Client: The target is a GIY-YIG nuclease family protein, and the sequence I have may be only one domain of it.
Target sequence: MPIYFTYLLECSDGSYYAGWTSDPDRRLAEHRRGQGSRYTRSRRPLRLVYTAPYATRSEAMKAERALKRLSHAQKRSLAETQELNS
Starting nanobody: QVQLVESGGGLVQAGGTLKLSCAASGSTSGIILMAWYRQAPGKQRELVASIFLYGGINYADSVKGRFTISKDNAENTLYLRMNSLKPEDTAVYYCKALVLGYSDGDDYWGQGTQVTVSS

Computed backbone of the complex, before any changes:
Amino acid sequence: MPIYFTYLLECSDGSYYAGWTSDPDRRLAEHRRGQGSRYTRSRRPLRLVYTAPYATRSEAMKAERALKRLSHAQKRSLAETQELNS
Amino acid sequence: QVQLVESGGGLVQAGGTLKLSCAASGSTSGIILMAWYRQAPGKQRELVASIFLYGGINYADSVKGRFTISKDNAENTLYLRMNSLKPEDTAVYYCKALVLGYSDGDDYWGQGTQVTVSS
């Protein structure tokens, strides 16, 4: 069964990048190689700090749009939520 | 503004079940995430479970398979069904809402409900 994810990626400048993917580990590796996005190419991607699973691509894409609208403080709150979980 | 009111806490024997509720009221259309946190005496507040827009659910490893988060969107009520309760689940349980806001938005918290699991 396909599962899709939304994610936040922490960069070394303290910023967060929001995206969606079917494979968070592969996507993190792509970002680290400079093959992820223009935004992360000019920053040092550090780690995935938030992921959430979705059953459909459409749901993951909708959730990604919502993640992109979050303030930096809200993204940090979300990341801290996930970090405590580990 | 959003107001959160938790209920359903109490004293229960180990192995028991409780269902917590968190009723959200006010400007609820902007809620993008709701979550349950807990804080035991002398410990840091920790995430228990969260649900993001469009159904993205996460659980703390310590509660996976035992606890279930759900949300009734018509009633703006968040639930936590807690099965197979252990003494280490004893804590004050807090409801949190993350609201896509006006400027930076705000996290809103309930006042908490006590859960006590006796051995």
């Amino acid at each position: 069964m396909p599962i899709y994810f939304t994610y936040l990626l922490e960069c070394s400048d303290g910023s967060y990048y929001a995206g969606w993917t079917s494979d968070p580990d592969r996507r993190l590796a792509e970002h680290r190689r400079g093959q992820g996005s223009r935004y992360t190419r000019s920053r040092r991607p550090l780690r995935l700090v938030y992921t959430a699973p979705y059953a459909t691509r459409s749901e993951a894409m909708k959730a990604e749009r919502a993640l992109k609208r979050l303030s930096h403080a809200q993204k940090r709150s979300l990341a801290e939520t996930q970090e405590l979980n580990s | 503004q959003v107001q959160l009111v938790e209920s359903g806490g109490g004293l229960v024997q180990a192995g028991g079940t409780l269902k917590l509720s968190c009723a959200a009221s006010g400007s609820t259309s902007g809620i993008i995430l709701m979550a349950w946190y807990r804080q035991a005496p002398g410990k840091q507040r920790e995430l228990v479970a969260s649900i993001f827009l469009y159904g993205g659910i996460n659980y703390a490893d310590s509660v996976k398979g035992r606890f279930t988060i759900s949300k009734d969107n018509a009633e703006n009520t968040l639930y936590l069904r807690m099965n197979s309760l252990k003494p280490e689940d004893t804590a004050v349980y807090y409801c949190k809402a993350l609201v896509l806001g006006y400027s930076d938005g705000d996290d809103y918290w309930g006042q908490g409900t006590q859960v006590t699991v006796s051995s």
Numbering runs straight along each chain as shown. Where on the target does the nanobody sit?

Consultant: On a mostly helical face. The target's helices supply E59, K62, A63, A66, L67, A73, Q74, S77, L78, T81 and Q82, its L70 lies in a loop between them, and the strand residues Y50 to Y54 form one edge. So there is a greasy strip of alanines and leucines with polar and charged groups around it. In the starting design, the binder's F52 and Y54 in CDR2 cover much of that strip, N58 hydrogen-bonds to the backbone of the target's T51, and CDR3 lies near Q74 and S77. Both the structures and the verdicts here are a prediction model's opinion of the interface; nothing has been measured at the bench.

Client: Trial 1 pairs L53->I in CDR2 with D106->L in CDR3. What do they do?

Consultant: L53 makes a backbone hydrogen bond to the target's Y54, and D106 only grazes Q74. The pair is predicted to be beneficial, so both mutations enter the working design. I53 keeps the backbone bond and adds contact with A63, while L106 has no lasting contact. Elsewhere, L98 gains L78, F52 loses A66 and the binder's Y54 loses E59. Removing a charge near a largely nonpolar strip may help, but the two mutations are not separated.

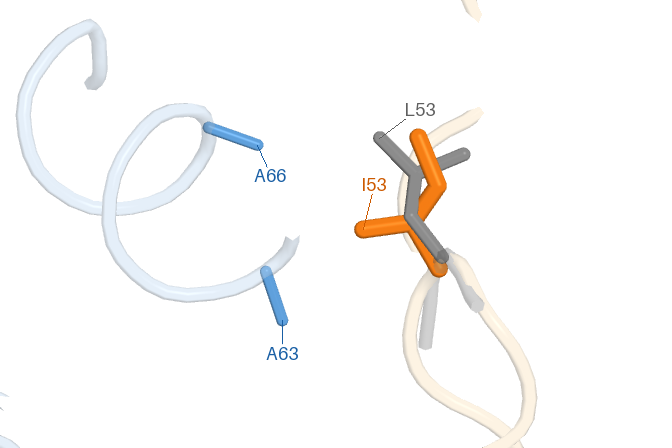
L53->I beside the target's A63 and A66, with the old side chain in gray, the new one in orange and the target in blue. Here and below, any dashes link polar atoms that lie close in one sampled model; the description keeps to bonds found in a majority of the models.

Client: Trial 2 has F52->M, I57->T and N58->Q in CDR2, plus G105->T in CDR3. How does it fare?

Consultant: F52 lies against the target's T6, A63, L67 and L78. I57 grazes P53, N58 bonds to the backbone of T51, and G105 brushes S71, A73 and Q74. Predicted binding is much weaker, and the working design stays put. M52 holds only L67. Q58 keeps its bond and even reaches Q82, so the contacts show no fault there. The likelier weak point is the loss of the broad aromatic ring at 52.

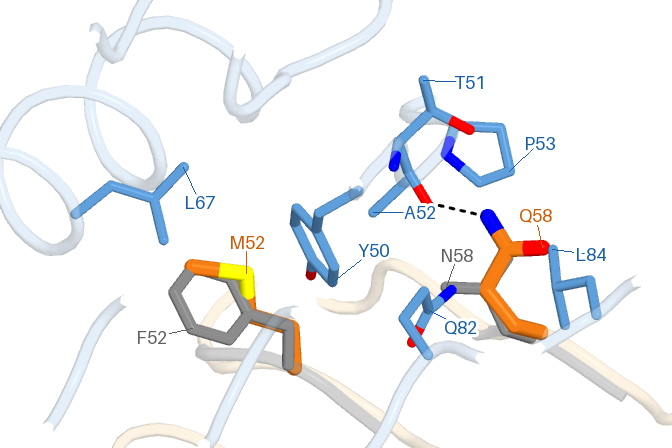
F52->M and N58->Q near the target's Y50, T51, A52, P53, L67, Q82 and L84.

Client: Trial 3 combines S50->A, Y54->R and G101->K. What is at stake?

Consultant: Mostly Y54, which lies over the target's K62 and A63. S50 has no lasting contact, and G101 only brushes Q74. The trio is expected to reduce affinity sharply, and it is dropped. The model doesn't settle on a placement for it, so there are no new contacts to read. One plausible reason is that arginine gives up the tyrosine's ring, though the other two mutations could contribute.

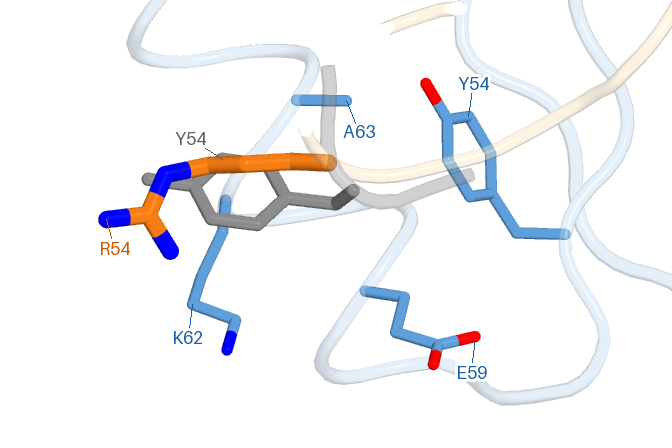
Y54->R laid onto the earlier design's pose, near the target's Y54, E59, K62 and A63.

Client: Trial 4 trims two residues, I32->V in CDR1 and L100->A in CDR3. What do they touch?

Consultant: I32 packs against the target's A66 and L70, and L100 against R69 and L70. The trimmed pair outperforms the working design in silico, and both mutations are carried forward. Their own contacts shrink: V32 just reaches L70, and A100 makes light contact with L70 and Q74. Meanwhile F52 regains A66 and the binder's Y54 regains E59. Perhaps less bulk here lets those two aromatics sit better.

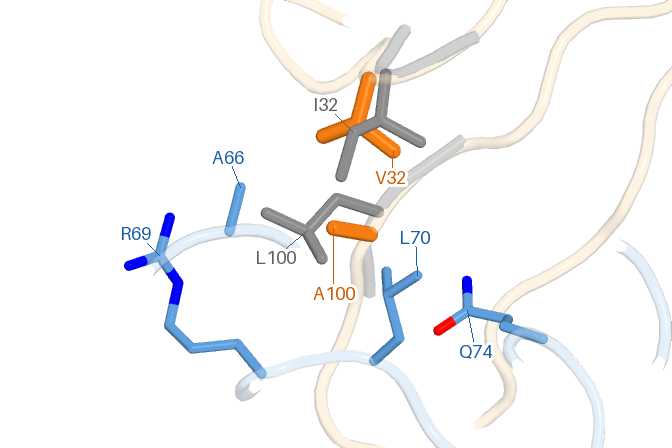
I32->V and L100->A near the target's A66, R69, L70 and Q74.

Client: Trial 5 is L98->G with D107->P, both in CDR3. And here?

Consultant: L98 fills a spot against the target's L70, Q74 and L78, while D107 lightly touches S77. The pair is predicted to be strongly deleterious and goes no further. The model offers no reliable pose. Glycine has no side chain to cover those leucines, and proline restricts the backbone, so either could be to blame.

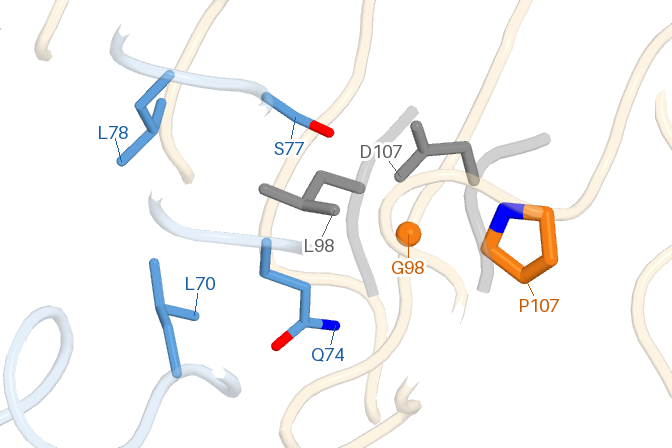
L98->G and D107->P near the target's L70, Q74, S77 and L78.

Client: Trial 6 puts in G55->Y, G101->Y and Y102->H. What was there before?

Consultant: Rather little. G55 skims the target's P53 and Y54, G101 skims Q74, and Y102 has no lasting contact. The set underperforms badly in silico, so the working design is unchanged. Its binding pose is uncertain. Large rings replace two glycines that sit close to the target, and crowding is a reasonable guess.

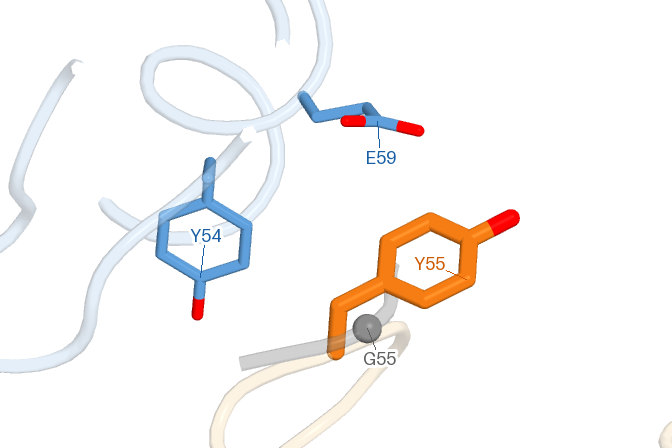
G55->Y near the target's Y54 and E59.

Client: Trial 7 tests G56->Q in CDR2 and L106->V in CDR3. What does the model say?

Consultant: G56 lies close to the target's A52, P53 and Y54, and L106 makes slight contact with Q74. A large predicted loss follows, and neither mutation is kept. With no dependable pose, the cause stays open. Glutamine's added bulk at 56 is one candidate, and the shorter side chain at 106 is another.

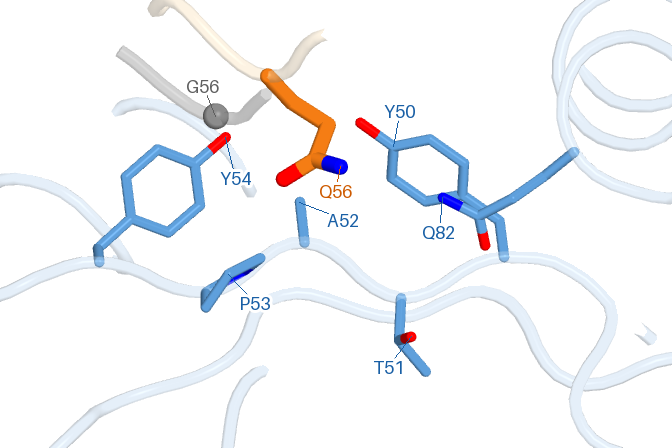
G56->Q near the target's Y50, T51, A52, P53, Y54 and Q82.

Client: Trial 8 takes V32->S together with F52->W. Does a larger aromatic suit position 52?

Consultant: F52 packs on the target's A63, A66 and L67, and V32 lightly meets L70. The pair is expected to reduce affinity by a wide margin, so F52 and V32 remain. No trustworthy contacts come with the variant. Tryptophan is still aromatic but larger, so it may not fit where phenylalanine does; serine also puts a polar group near a leucine.

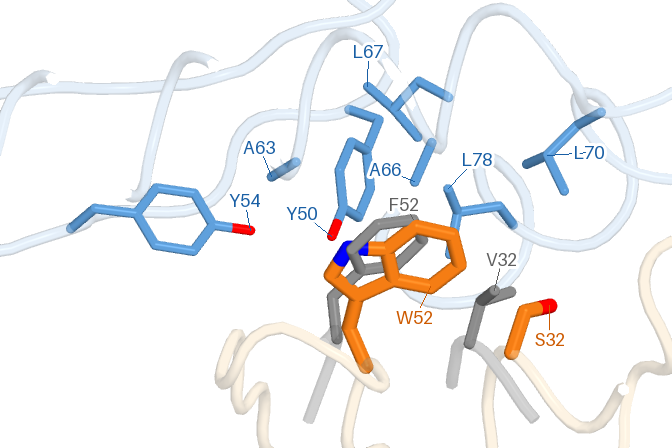
V32->S and F52->W near the target's Y50, Y54, A63, A66, L67, L70 and L78.

Client: Trial 9 changes four residues: F52->E, G55->N, L98->F and D107->L. What do they replace?

Consultant: F52 covers A63, A66 and L67 on the target, and L98 covers L70, Q74 and L78. G55 skims P53 and Y54, and D107 skims S77. Predicted binding is far weaker, and the working design holds. The model cannot place this variant with confidence. A negative charge at 52, facing alanines and a leucine, is the most obvious problem, though not a proven one.

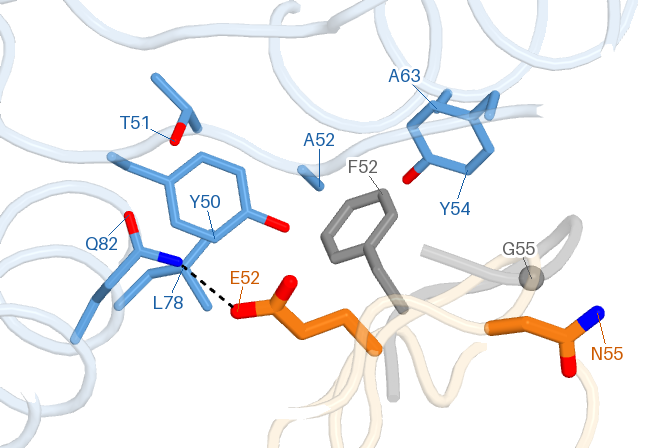
F52->E and G55->N near the target's Y50, T51, A52, Y54, A63, L78 and Q82.

Client: Trial 10 returns position 53 to its starting residue with I53->L, and adds G101->T, Y102->R and D107->N. What happens?

Consultant: I53 makes its backbone bond to the target's Y54. G101 grazes Q74, D107 grazes S77, and Y102 has no lasting contact. The four together are predicted to be beneficial, and all join the working design. At the mutated positions the contacts stay essentially the same. Nearby, K96 trades a hydrogen bond with S77 for one with T81, the binder's Y54 loses E59, and L98 loses Q74. These contacts don't explain the gain.

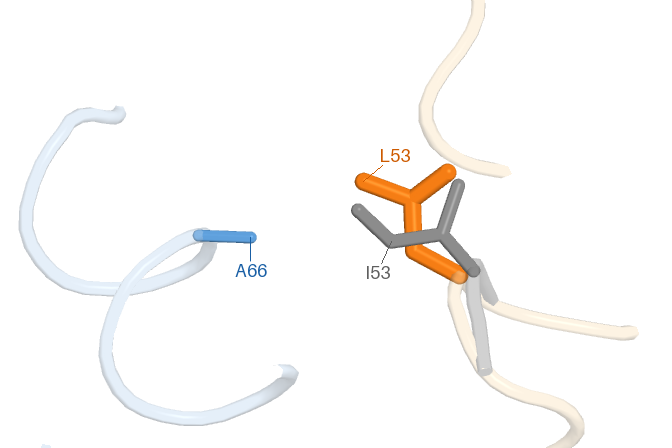
I53->L near the target's A66.

Client: Trial 11 brings Y54->N, N58->F and A100->V. What do the old residues do?

Consultant: Y54 packs on the target's K62 and A63. N58 bonds to the backbone of T51 and also to Q82, and A100 packs on Q74. The trio is predicted to be strongly deleterious and is set aside. The pose is unresolved. Asparagine lacks the ring at 54, and phenylalanine cannot make the side-chain hydrogen bonds at 58; either loss would fit the result.

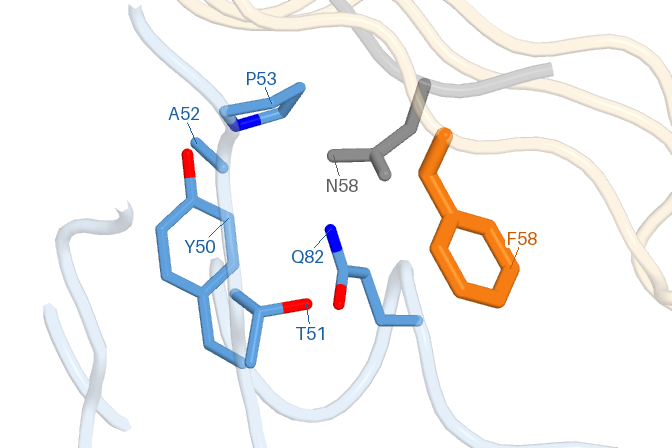
N58->F near the target's Y50, T51, A52, P53 and Q82.

Client: Trial 12 is F52->Y, G56->S and L106->D. The first looks like a small step, doesn't it?

Consultant: It adds only a hydroxyl, but F52 is packed among the target's A63, A66, L67 and L78. G56 sits near A52, P53 and Y54, and L106 has no lasting contact. The variant falls far behind the working design in silico and is not adopted. The model gives no clear pose. A polar hydroxyl in a greasy pocket may be costly, but D106 also restores a charge, and the trial cannot separate them.

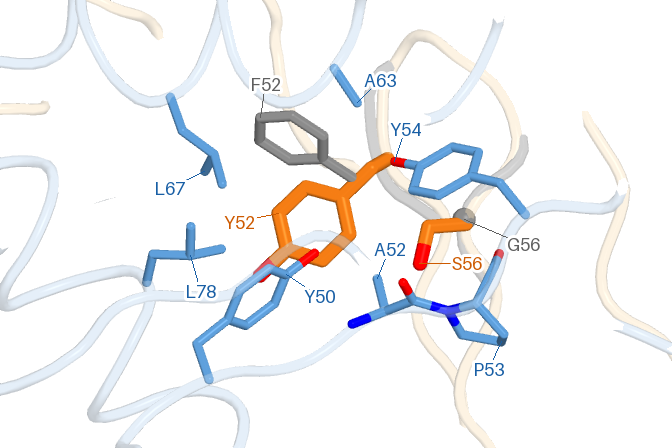
F52->Y and G56->S laid onto the earlier design's pose, near the target's Y50, A52, P53, Y54, A63, L67 and L78.

Client: Trial 13 stays in CDR3 with V99->T, G105->E and L106->F. Do the old residues touch anything?

Consultant: None has a lasting contact with the target. The set is expected to enhance affinity, and all three mutations are retained. F106 now packs on A73 and Q74, and T99 makes a backbone hydrogen bond to Q74, as does T101. The binder's Y54 regains E59, while N58 loses Q82 and K96 loses T81. E105 touches nothing steadily. The new aromatic surface at 106 is a likely contributor.

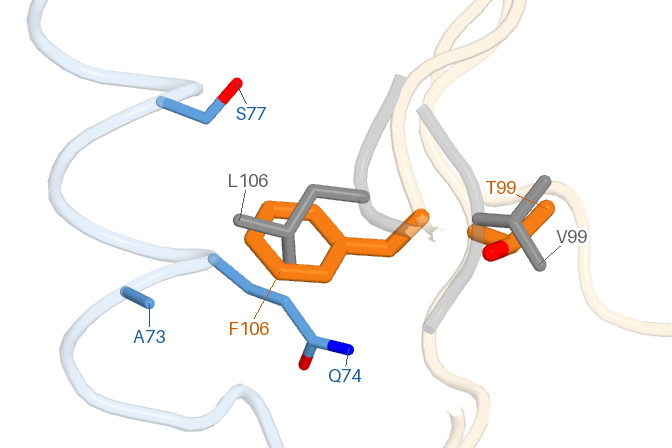
V99->T and L106->F near the target's A73, Q74 and S77.

Client: Trial 14 makes G56->L, I57->D, L98->Y and F106->H. What do these positions hold?

Consultant: F106 packs on the target's A73 and Q74, and L98 on L78. G56 lies near A52, P53 and Y54, and I57 brushes P53. A steep predicted loss results, so the working design stands. No firm pose emerges. Several mutations add bulk or polarity where the interface is close or nonpolar, and their effects can't be told apart.

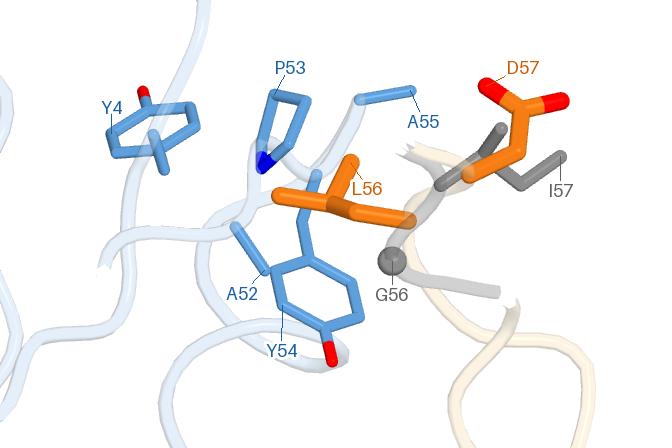
G56->L and I57->D laid onto the earlier design's pose, near the target's Y4, A52, P53, Y54 and A55.

Client: Trial 15 has Y54->D and I57->L. Could an acid pair with K62?

Consultant: On charge alone it might. Y54 packs on the target's E59, K62 and A63, while I57 just meets P53. Yet the pair is predicted to be highly deleterious, and neither mutation is taken up. The model does not commit to a pose. Aspartate loses the ring and sets a negative charge near E59, which may outweigh any attraction to K62.

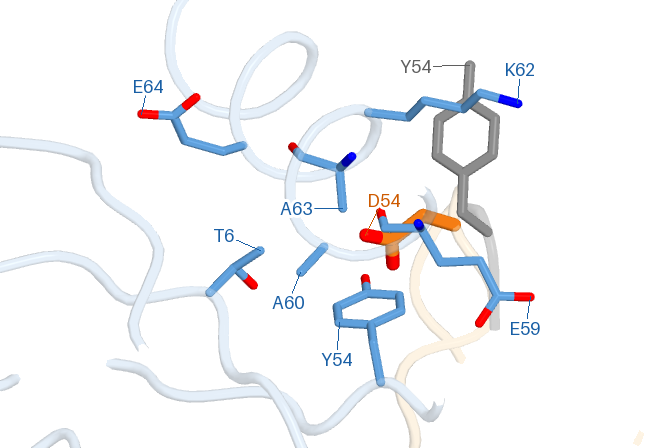
Y54->D laid onto the earlier design's pose, near the target's T6, Y54, E59, A60, K62, A63 and E64.

Client: Trial 16 combines L53->I, I57->T, N58->L and A100->V. What is exposed to change?

Consultant: L53 has its backbone bond to the target's Y54, and N58 its side-chain bond to the backbone of T51. I57 brushes P53, and A100 lightly meets L70 and Q74. The group underperforms heavily in silico, and the working design is kept. Its contacts can't be read reliably. Leucine at 58 cannot hydrogen-bond through its side chain, a plausible cause among four mutations.

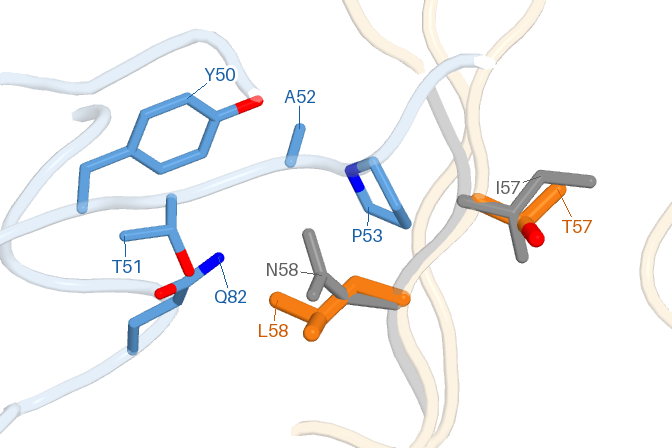
I57->T and N58->L laid onto the earlier design's pose, near the target's Y50, T51, A52, P53 and Q82.

Client: Which design is the overall best, then?

Consultant: The one set by trial 13. Relative to the start it carries I32->V, V99->T, L100->A, G101->T, Y102->R, G105->E, D106->F and D107->N, with L53 back as it began. It is predicted to bind far more strongly than the starting design, with a confident interface.
Final design: QVQLVESGGGLVQAGGTLKLSCAASGSTSGIVLMAWYRQAPGKQRELVASIFLYGGINYADSVKGRFTISKDNAENTLYLRMNSLKPEDTAVYYCKALTATRSDEFNYWGQGTQVTVSS

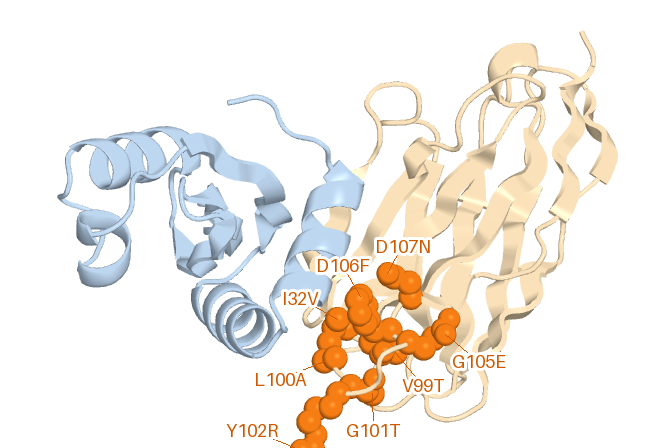
The whole final complex, with the target in pale blue, the binder in pale orange and the side chains that differ from the start as orange spheres.

Client: What does this target want from a binder?

Consultant: The predictions favor an aromatic, nonpolar CDR2 centred on F52, which packs on the target's A63, A66, L67 and L78. Methionine, tryptophan, glutamate and tyrosine there all appear in losing trials. Beside it, Y54 covers E59, K62 and A63, and arginine, asparagine and aspartate all fare badly in its place. At 58, asparagine bonds to the backbone of T51. Phenylalanine and leucine give that up, but glutamine keeps it and still sits in a losing trial, so the bond alone is not enough.

Glycines 55 and 56 lie close to the strand edge, and every larger replacement comes with a loss, so keeping them small looks prudent. I57 is also best left alone on this evidence. Position 53 is more forgiving: its contact is a backbone bond, and both leucine and isoleucine occur in improved designs.

In CDR3, L98 suits the target's L78 better than glycine, phenylalanine or tyrosine appear to. Position 106 favors a large nonpolar side chain: leucine and then phenylalanine arrive with gains, while valine, aspartate and histidine arrive with losses. The backbones of T99 and T101 bond to Q74, and N107 bonds to S77. Small residues seem to serve at 32 and 100, where valine and alanine come in with a gain.

What to avoid is charge or extra polarity against the alanine and leucine strip, and bulk at the CDR2 glycines. Since every trial mixes mutations, these are leanings about positions, and single-mutation tests would be needed to confirm any of them.